Researcher: The target is small ribosomal subunit protein uS8, from the Patescibacteria group.

Target sequence: MHSSPILDFLVRIKNAYAVGKKTIKSPSSKTRESIAKLMVKHSYLDNFSVEGKTKKIITLKLSYNDKEPSFTNLKIFSKPGRRIYSPVSSLPWGKTKNSLIIVSTSTGIISHKEAKKQNVGGEIIAEIW

Starting binder: GEEEEAYLKAQARALLDRVYPYVDDDPESPAFQLMYILEMMLEGEIPPTPASIRELRRLVEEVEAEENQ

Folding the sequences together gives this model.
């Protein structure tokens, strides 16, 4: 189950890009690490690291191309009180060819393209592009 | 019960919204520490209790008062 802190996490990343930050820090969780890993795979982050044993802090290195943010747009699909679930056949294509749609599935937090490849649906969390 | 926990999580959500404007990138700052605990409550890693919510409310109020000087 994704929670509202996961959506807040994505908003904080978008806002950090908007003001030109190079890194941000956040509480970490398995879900946030999975999202960060997915974002690195899709070039929306340069990398990330996690510190701490009991209080884990994730540090994200933002990715810029010629001073331009790697993404500028965030669309939130699922919110507390209104969850958007989709079978694989109805998963959206995305705003652009390189859009990342974050889907929470039984196999984990994966992209819409990976979900289609695995033939699984899930909860559509958000899209970044 | 589950109803009480849901109510306490709603209170934690409200406190988190109040503290977010004061959070910076310093993990040792009071606002960051409050954000950490409140987010862990919402994610189910730390169970909320009436006592813990009362204490967190007091601390959020202290952050708000400090920032309004």

Modeller: Every structure and change in binding here is computed, not measured.

Researcher: In the binder's first helix, Arg13 forms a salt bridge with target Asp8. In its second, Glu39 lies against target Pro5 and pairs with Arg32, close to Asp8's like charge. How would you classify p.Arg13Ile/p.Glu39Tyr?

Modeller: As strongly affinity-reducing in the prediction, with no reliable bound structure. Isoleucine cannot pair with Asp8, which may matter, but the two substitutions cannot be judged separately.

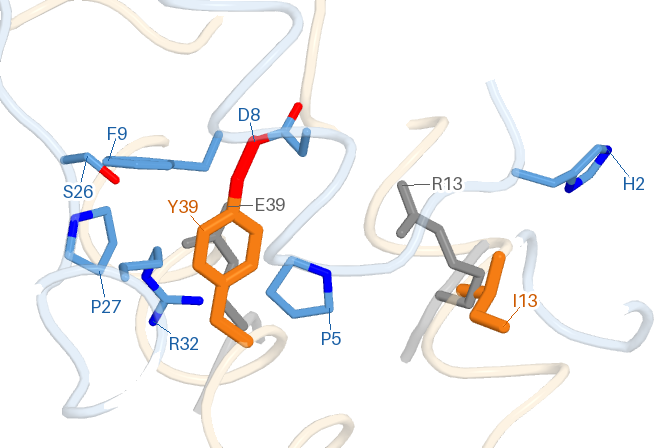
Binder substitutions p.Arg13Ile/p.Glu39Tyr (old side chains gray, new orange) near target Pro5, Asp8 and Arg32 (blue). Throughout, dashed lines are the polar contacts of just the one model drawn; only those that persist from model to model count as bonds in the text.

Researcher: Binder Phe32, in the second helix, covers target Lys25, Ser26, Pro27 and Ile57. Does p.Phe32Ile/p.Glu39Asp, which also alters the partner of target Arg32, gain or lose predicted affinity?

Modeller: It loses a great deal, and its placement is uncertain. Isoleucine may cover less surface than the ring, while aspartate keeps the charge near target Asp8 with less reach.

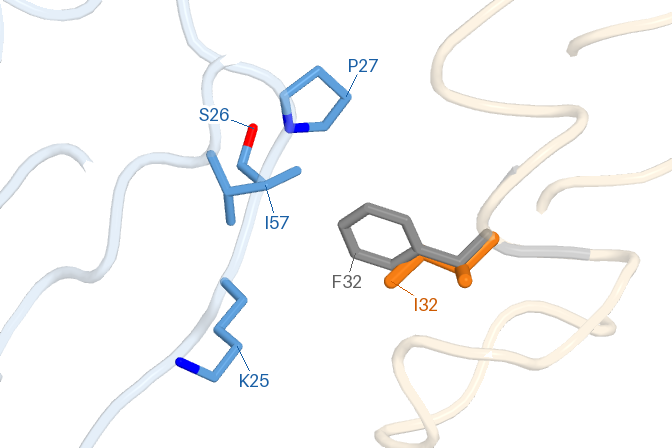
p.Phe32Ile, overlaid on the earlier pose, with target Lys25, Pro27 and Ile57.

Researcher: Binder Tyr36, on the same helix, rests on target Pro27, Lys55 and Ile57 and hydrogen-bonds to the Lys56 backbone. Would p.Arg13Gln/p.Tyr36Glu, also removing the bridge to target Asp8, damage the interface?

Modeller: Yes, predicted binding suffers badly, leaving no trustworthy arrangement. Glutamate is probably a poor replacement for a ring against proline and isoleucine, though losing Arg13 could also contribute.

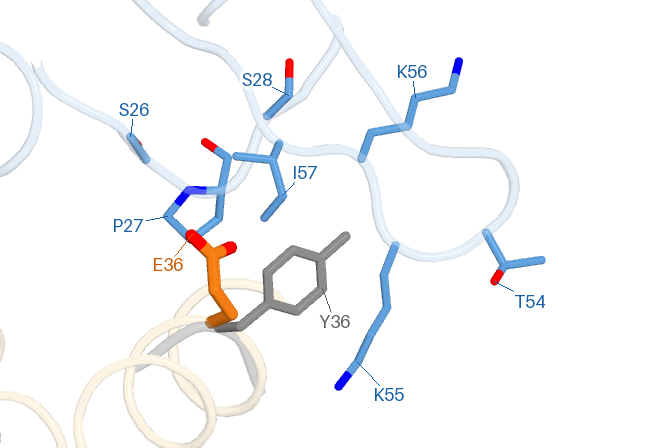
p.Tyr36Glu, overlaid on the earlier pose, with target Pro27, Lys55 and Ile57.

Researcher: Binder Met35 touches target Arg12 and Pro27, the proline that Phe32 also covers. What is p.Phe32Asn/p.Met35Leu likely to do to binding?

Modeller: Diminish it sharply; the predicted complex is unreliable. Small, polar asparagine gives up the aromatic surface, and branched leucine may fit less readily than flexible methionine.

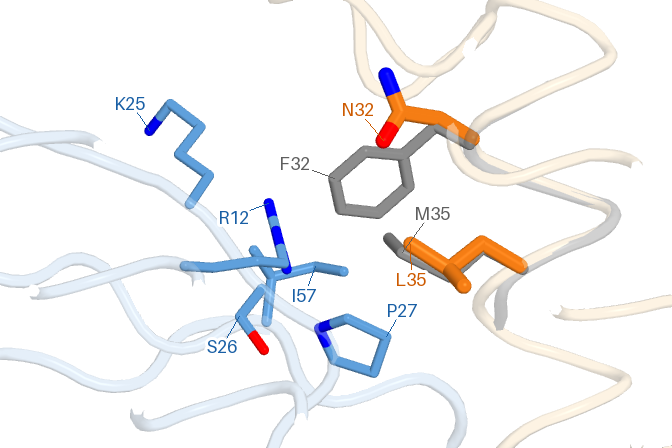
p.Phe32Asn/p.Met35Leu, overlaid on the earlier pose, with target Arg12, Lys25 and Pro27.

Researcher: In the binder's loop, Asp25 only grazes target Lys21 and Thr23 through Lys25, while binder Pro27 rests on that Lys25. Is predicted binding enhanced by p.Asp25Phe/p.Pro27Arg?

Modeller: No, greatly diminished, without a dependable pose. Removing proline may loosen the loop, and the mutant brings positive charge toward target lysines.

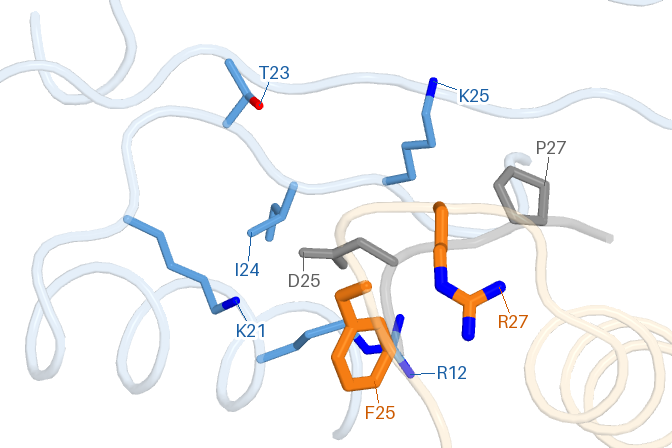
p.Asp25Phe/p.Pro27Arg with target Lys21, Thr23, Ile24 and Lys25.

Researcher: Binder Tyr20, in the first helix, touches and hydrogen-bonds to target Asp8, while Glu39 sits by target Pro5, Asp8 and Arg32. How would you classify p.Tyr20Arg/p.Glu39Tyr?

Modeller: As strongly affinity-enhancing in the prediction, so it becomes the working design. Arg20 forms a salt bridge with target Asp8, hydrogen-bonds to Ser3 and lies against Val11 and Arg12. Tyr39 contacts target Pro5, Asp8, Pro27 and Arg32, with hydrogen bonds to Asp8 and the Phe9 backbone. Binder Arg13 gives up its bridge and settles against target Ser3 and Pro80, while binder Leu16 now meets Asp8.

Target Asp8 plausibly benefits from gaining a new positive partner and losing a negative neighbour. Neither substitution earns the credit alone, and Tyr39 fared poorly alongside Ile13, so context matters.

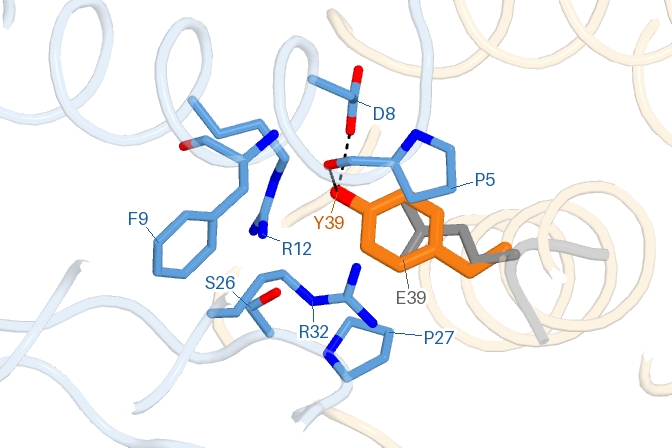
p.Glu39Tyr with target Pro5, Asp8, Phe9, Pro27 and Arg32.

Researcher: Binder Phe32 now rests on target Lys25 and Ser26, and Tyr36 keeps its contacts from target Pro27 to Ile57. Does p.Phe32Tyr/p.Tyr36Ile gain or lose predicted affinity?

Modeller: It loses heavily, with no convincing docking. Isoleucine cannot supply the side-chain hydrogen bond to target Lys56, and the added hydroxyl at 32 may be hard to accommodate.

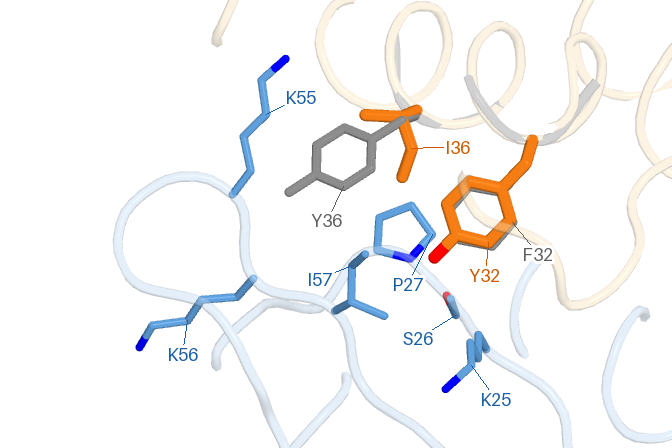
p.Phe32Tyr/p.Tyr36Ile, overlaid on the earlier pose, with target Lys25, Pro27 and Lys56.

Researcher: Binder Val23, in the loop, just brushes target Arg12. Would p.Val23Phe/p.Tyr36Gln, which also replaces the ring on target Pro27 and Ile57, damage the interface?

Modeller: Yes, binding likely suffers severely, and the model cannot place the binder securely. Glutamine can hydrogen-bond but lacks tyrosine's broad face; phenylalanine might also crowd the loop.

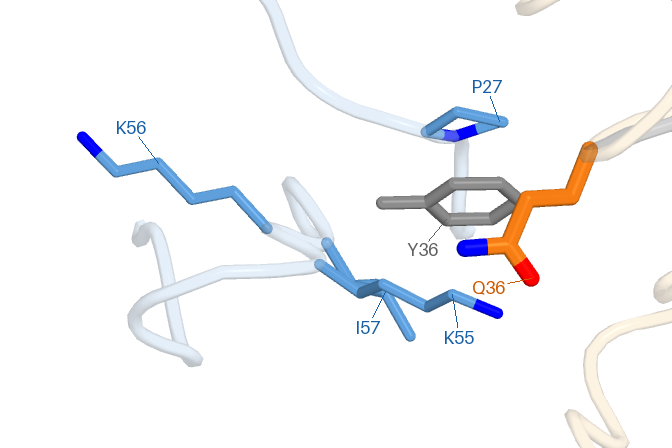
p.Tyr36Gln, overlaid on the earlier pose, with target Pro27, Lys55 and Ile57.

Researcher: In the working design, binder Asp25 pairs with target Lys21, and Met35 touches target Arg12 and Pro27. What is p.Asp25Glu/p.Met35Trp likely to do?

Modeller: Greatly diminish predicted binding, leaving the pose unresolved. Glutamate preserves the charge, so bulky tryptophan is a reasonable suspect, although the longer acid could also misfit.

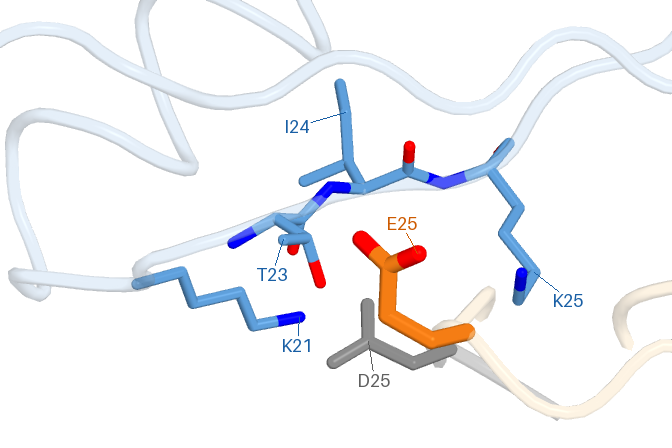
p.Asp25Glu, overlaid on the earlier pose, with target Lys21 and Lys25.

Researcher: Binder Arg13 now lies against target His2, Ser3 and Pro80, while Val23 hardly reaches target Arg12. Is predicted binding enhanced by p.Arg13Ser/p.Val23Tyr?

Modeller: No, diminished. Tyr23 reaches target Arg12 and Pro27, and binder Asp25 gains a salt bridge to that arginine. But Ser13 scarcely touches target Ser3, binder Leu16 leaves target Asp8, and Arg20 loses target Val11 and Arg12. The loop's gains apparently fail to offset the first helix's losses.

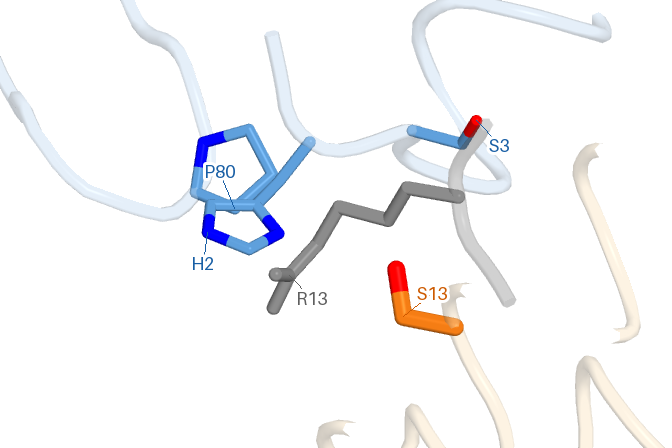
p.Arg13Ser with target His2, Ser3 and Pro80.

Researcher: Binder Glu43, in the second helix, touches target Pro5 and pairs with Arg32; Tyr36 lies on target Pro27, Lys55 and Ile57. How would you classify p.Tyr36Lys/p.Glu43Met?

Modeller: As strongly affinity-reducing in the model, which finds no credible complex. Methionine forfeits the salt bridge, and lysine would put positive charge beside target Lys55.

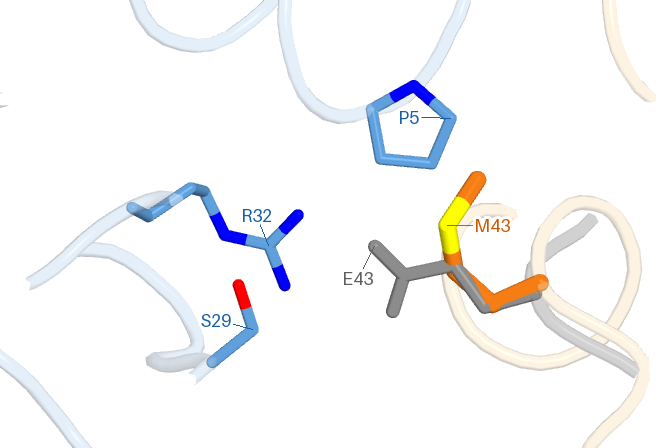
p.Glu43Met, overlaid on the earlier pose, with target Pro5, Ser29 and Arg32.

Researcher: Binder Pro27 rests on target Lys25, and Tyr39 hydrogen-bonds to target Asp8 and Phe9. Does p.Pro27Glu/p.Tyr39Val gain or lose predicted affinity?

Modeller: It loses substantially, with the binder's position in doubt. Valine lacks both the reach and the hydroxyl of tyrosine, and glutamate may make the loop too flexible.

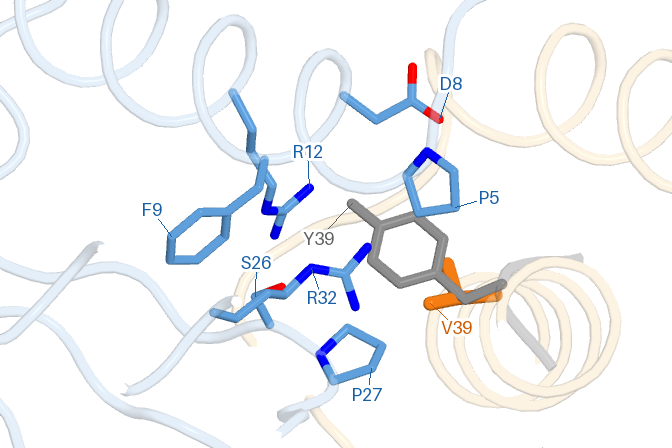
p.Tyr39Val with target Pro5, Asp8, Phe9 and Arg32.

Researcher: Binder Arg20 and Glu43 form salt bridges with target Asp8 and Arg32, respectively. Would p.Arg20Leu/p.Glu43Ala damage the interface?

Modeller: Yes, predicted binding suffers greatly, and no firm pose emerges. Neither replacement can pair with a charge, suggesting that at least one bridge matters.

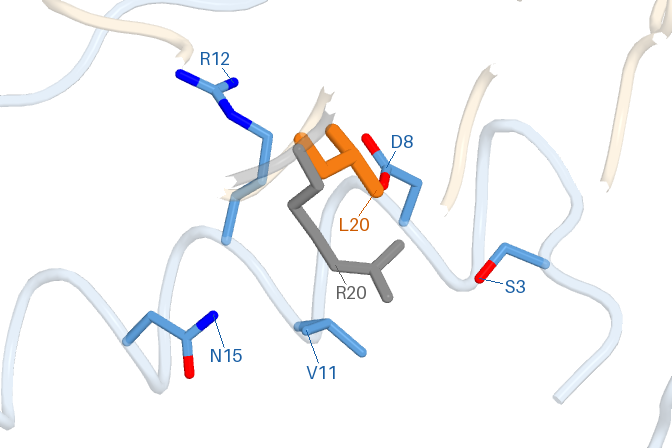
p.Arg20Leu, overlaid on the earlier pose, with target Ser3, Asp8 and Arg12.

Researcher: What is p.Pro27Met/p.Tyr39Phe likely to do, given binder Pro27's contact with target Lys25 and Tyr39's hydrogen bonds to target Asp8 and Phe9?

Modeller: Sharply diminish predicted binding, with no dependable structure. Phenylalanine keeps the ring but drops the hydroxyl. That could be the cause, but so could losing the loop's proline.

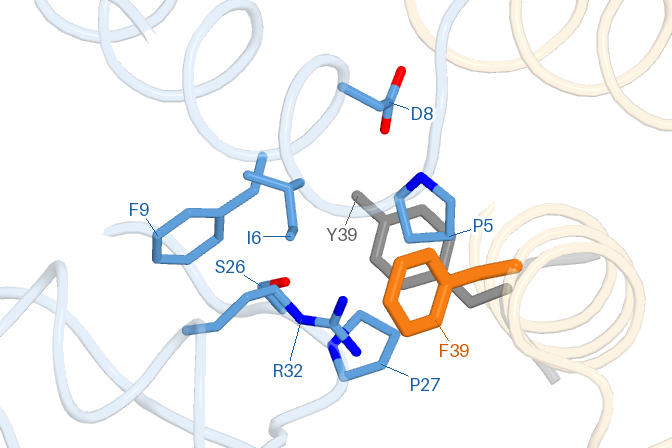
p.Tyr39Phe, overlaid on the earlier pose, with target Pro5, Asp8 and Phe9.

Researcher: Binder Leu42, in the second helix, touches target Pro5, and Phe32 covers target Lys25 and Ser26. Is predicted binding enhanced by p.Phe32Glu/p.Leu42Phe?

Modeller: No, much diminished, and the docking is doubtful. A nearby lysine seems not to make an acid a good substitute for the ring, though Phe42 might also crowd target Pro5.

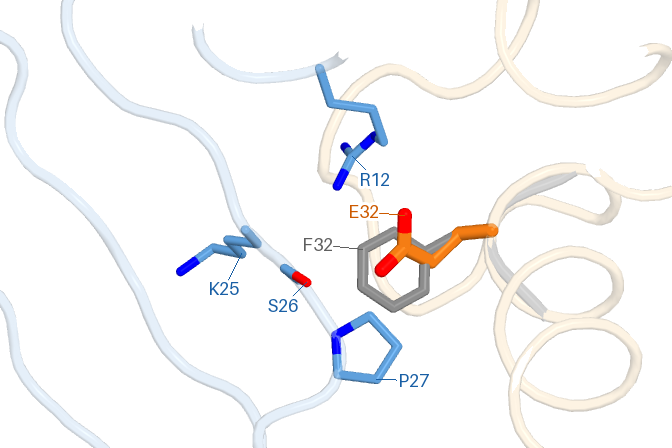
p.Phe32Glu, overlaid on the earlier pose, with target Lys25, Ser26 and Pro27.

Researcher: How would you classify p.Phe32Asp/p.Glu43Gln, which changes the binder's contact with target Lys25 and Ser26 and its bridge to target Arg32?

Modeller: As strongly affinity-reducing in the prediction, without a reliable pose. Aspartate offers little nonpolar surface, and glutamine keeps glutamate's size without its charge. Either could be responsible.

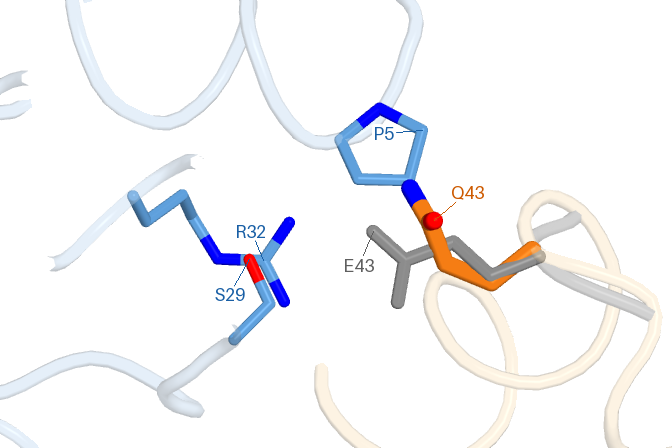
p.Glu43Gln, overlaid on the earlier pose, with target Pro5, Ser29 and Arg32.

Researcher: Binder Asp25 pairs with target Lys21, while Glu66, in the third helix, has no lasting target contact. Does p.Asp25Asn/p.Glu66Ala gain or lose predicted affinity?

Modeller: It gains, and becomes the working design. Asn25 trades the salt bridge for hydrogen bonds to the backbone of target Thr23 and Lys25, and nestles against Ile24 and Lys25. An amide both donates and accepts hydrogen bonds, which likely suits this strand. Ala66 makes no steady contact, though an indirect contribution remains possible.

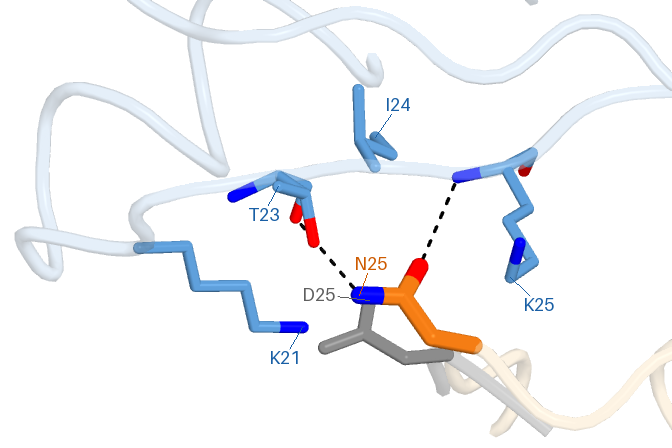
p.Asp25Asn with target Lys21, Thr23, Ile24 and Lys25.

Researcher: Which design is best overall?

Modeller: The one carrying p.Tyr20Arg/p.Asp25Asn/p.Glu39Tyr/p.Glu66Ala, with a confidently modelled interface and far better predicted binding than the start.

Final binder: GEEEEAYLKAQARALLDRVRPYVDNDPESPAFQLMYILYMMLEGEIPPTPASIRELRRLVEEVEAAENQ

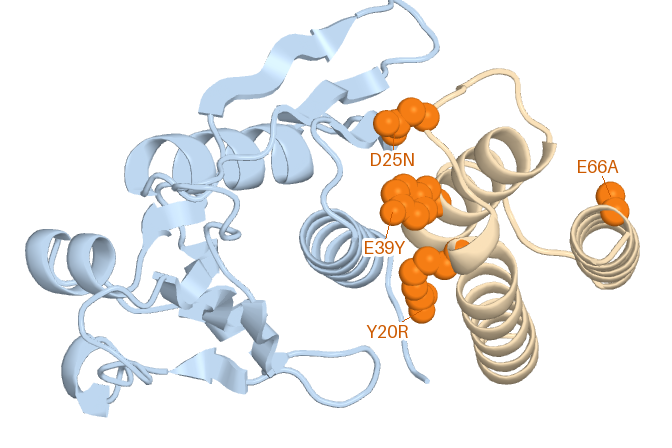
The final complex, target pale blue and binder pale orange, with changed side chains as orange spheres.

Researcher: What does this target want from a binder?

Modeller: The predictions favor binder Arg20 and Tyr39 around target Asp8, with a long Arg13 reaching target Ser3 and Pro80. They favor Phe32, flexible Met35 and Tyr36 over the patch around target Pro27, plus Leu42 against target Pro5 and acidic Glu43 opposite target Arg32. In the binder's loop, they favor an amide at 25 for the target's backbone and proline at 27.

They disfavor giving up the rings at 32, 36 or 39, neutralizing 20 or 43, shortening 13, enlarging 23 or 35, and replacing the loop proline. Every mutant pairs two substitutions, so these single-position preferences remain inferences.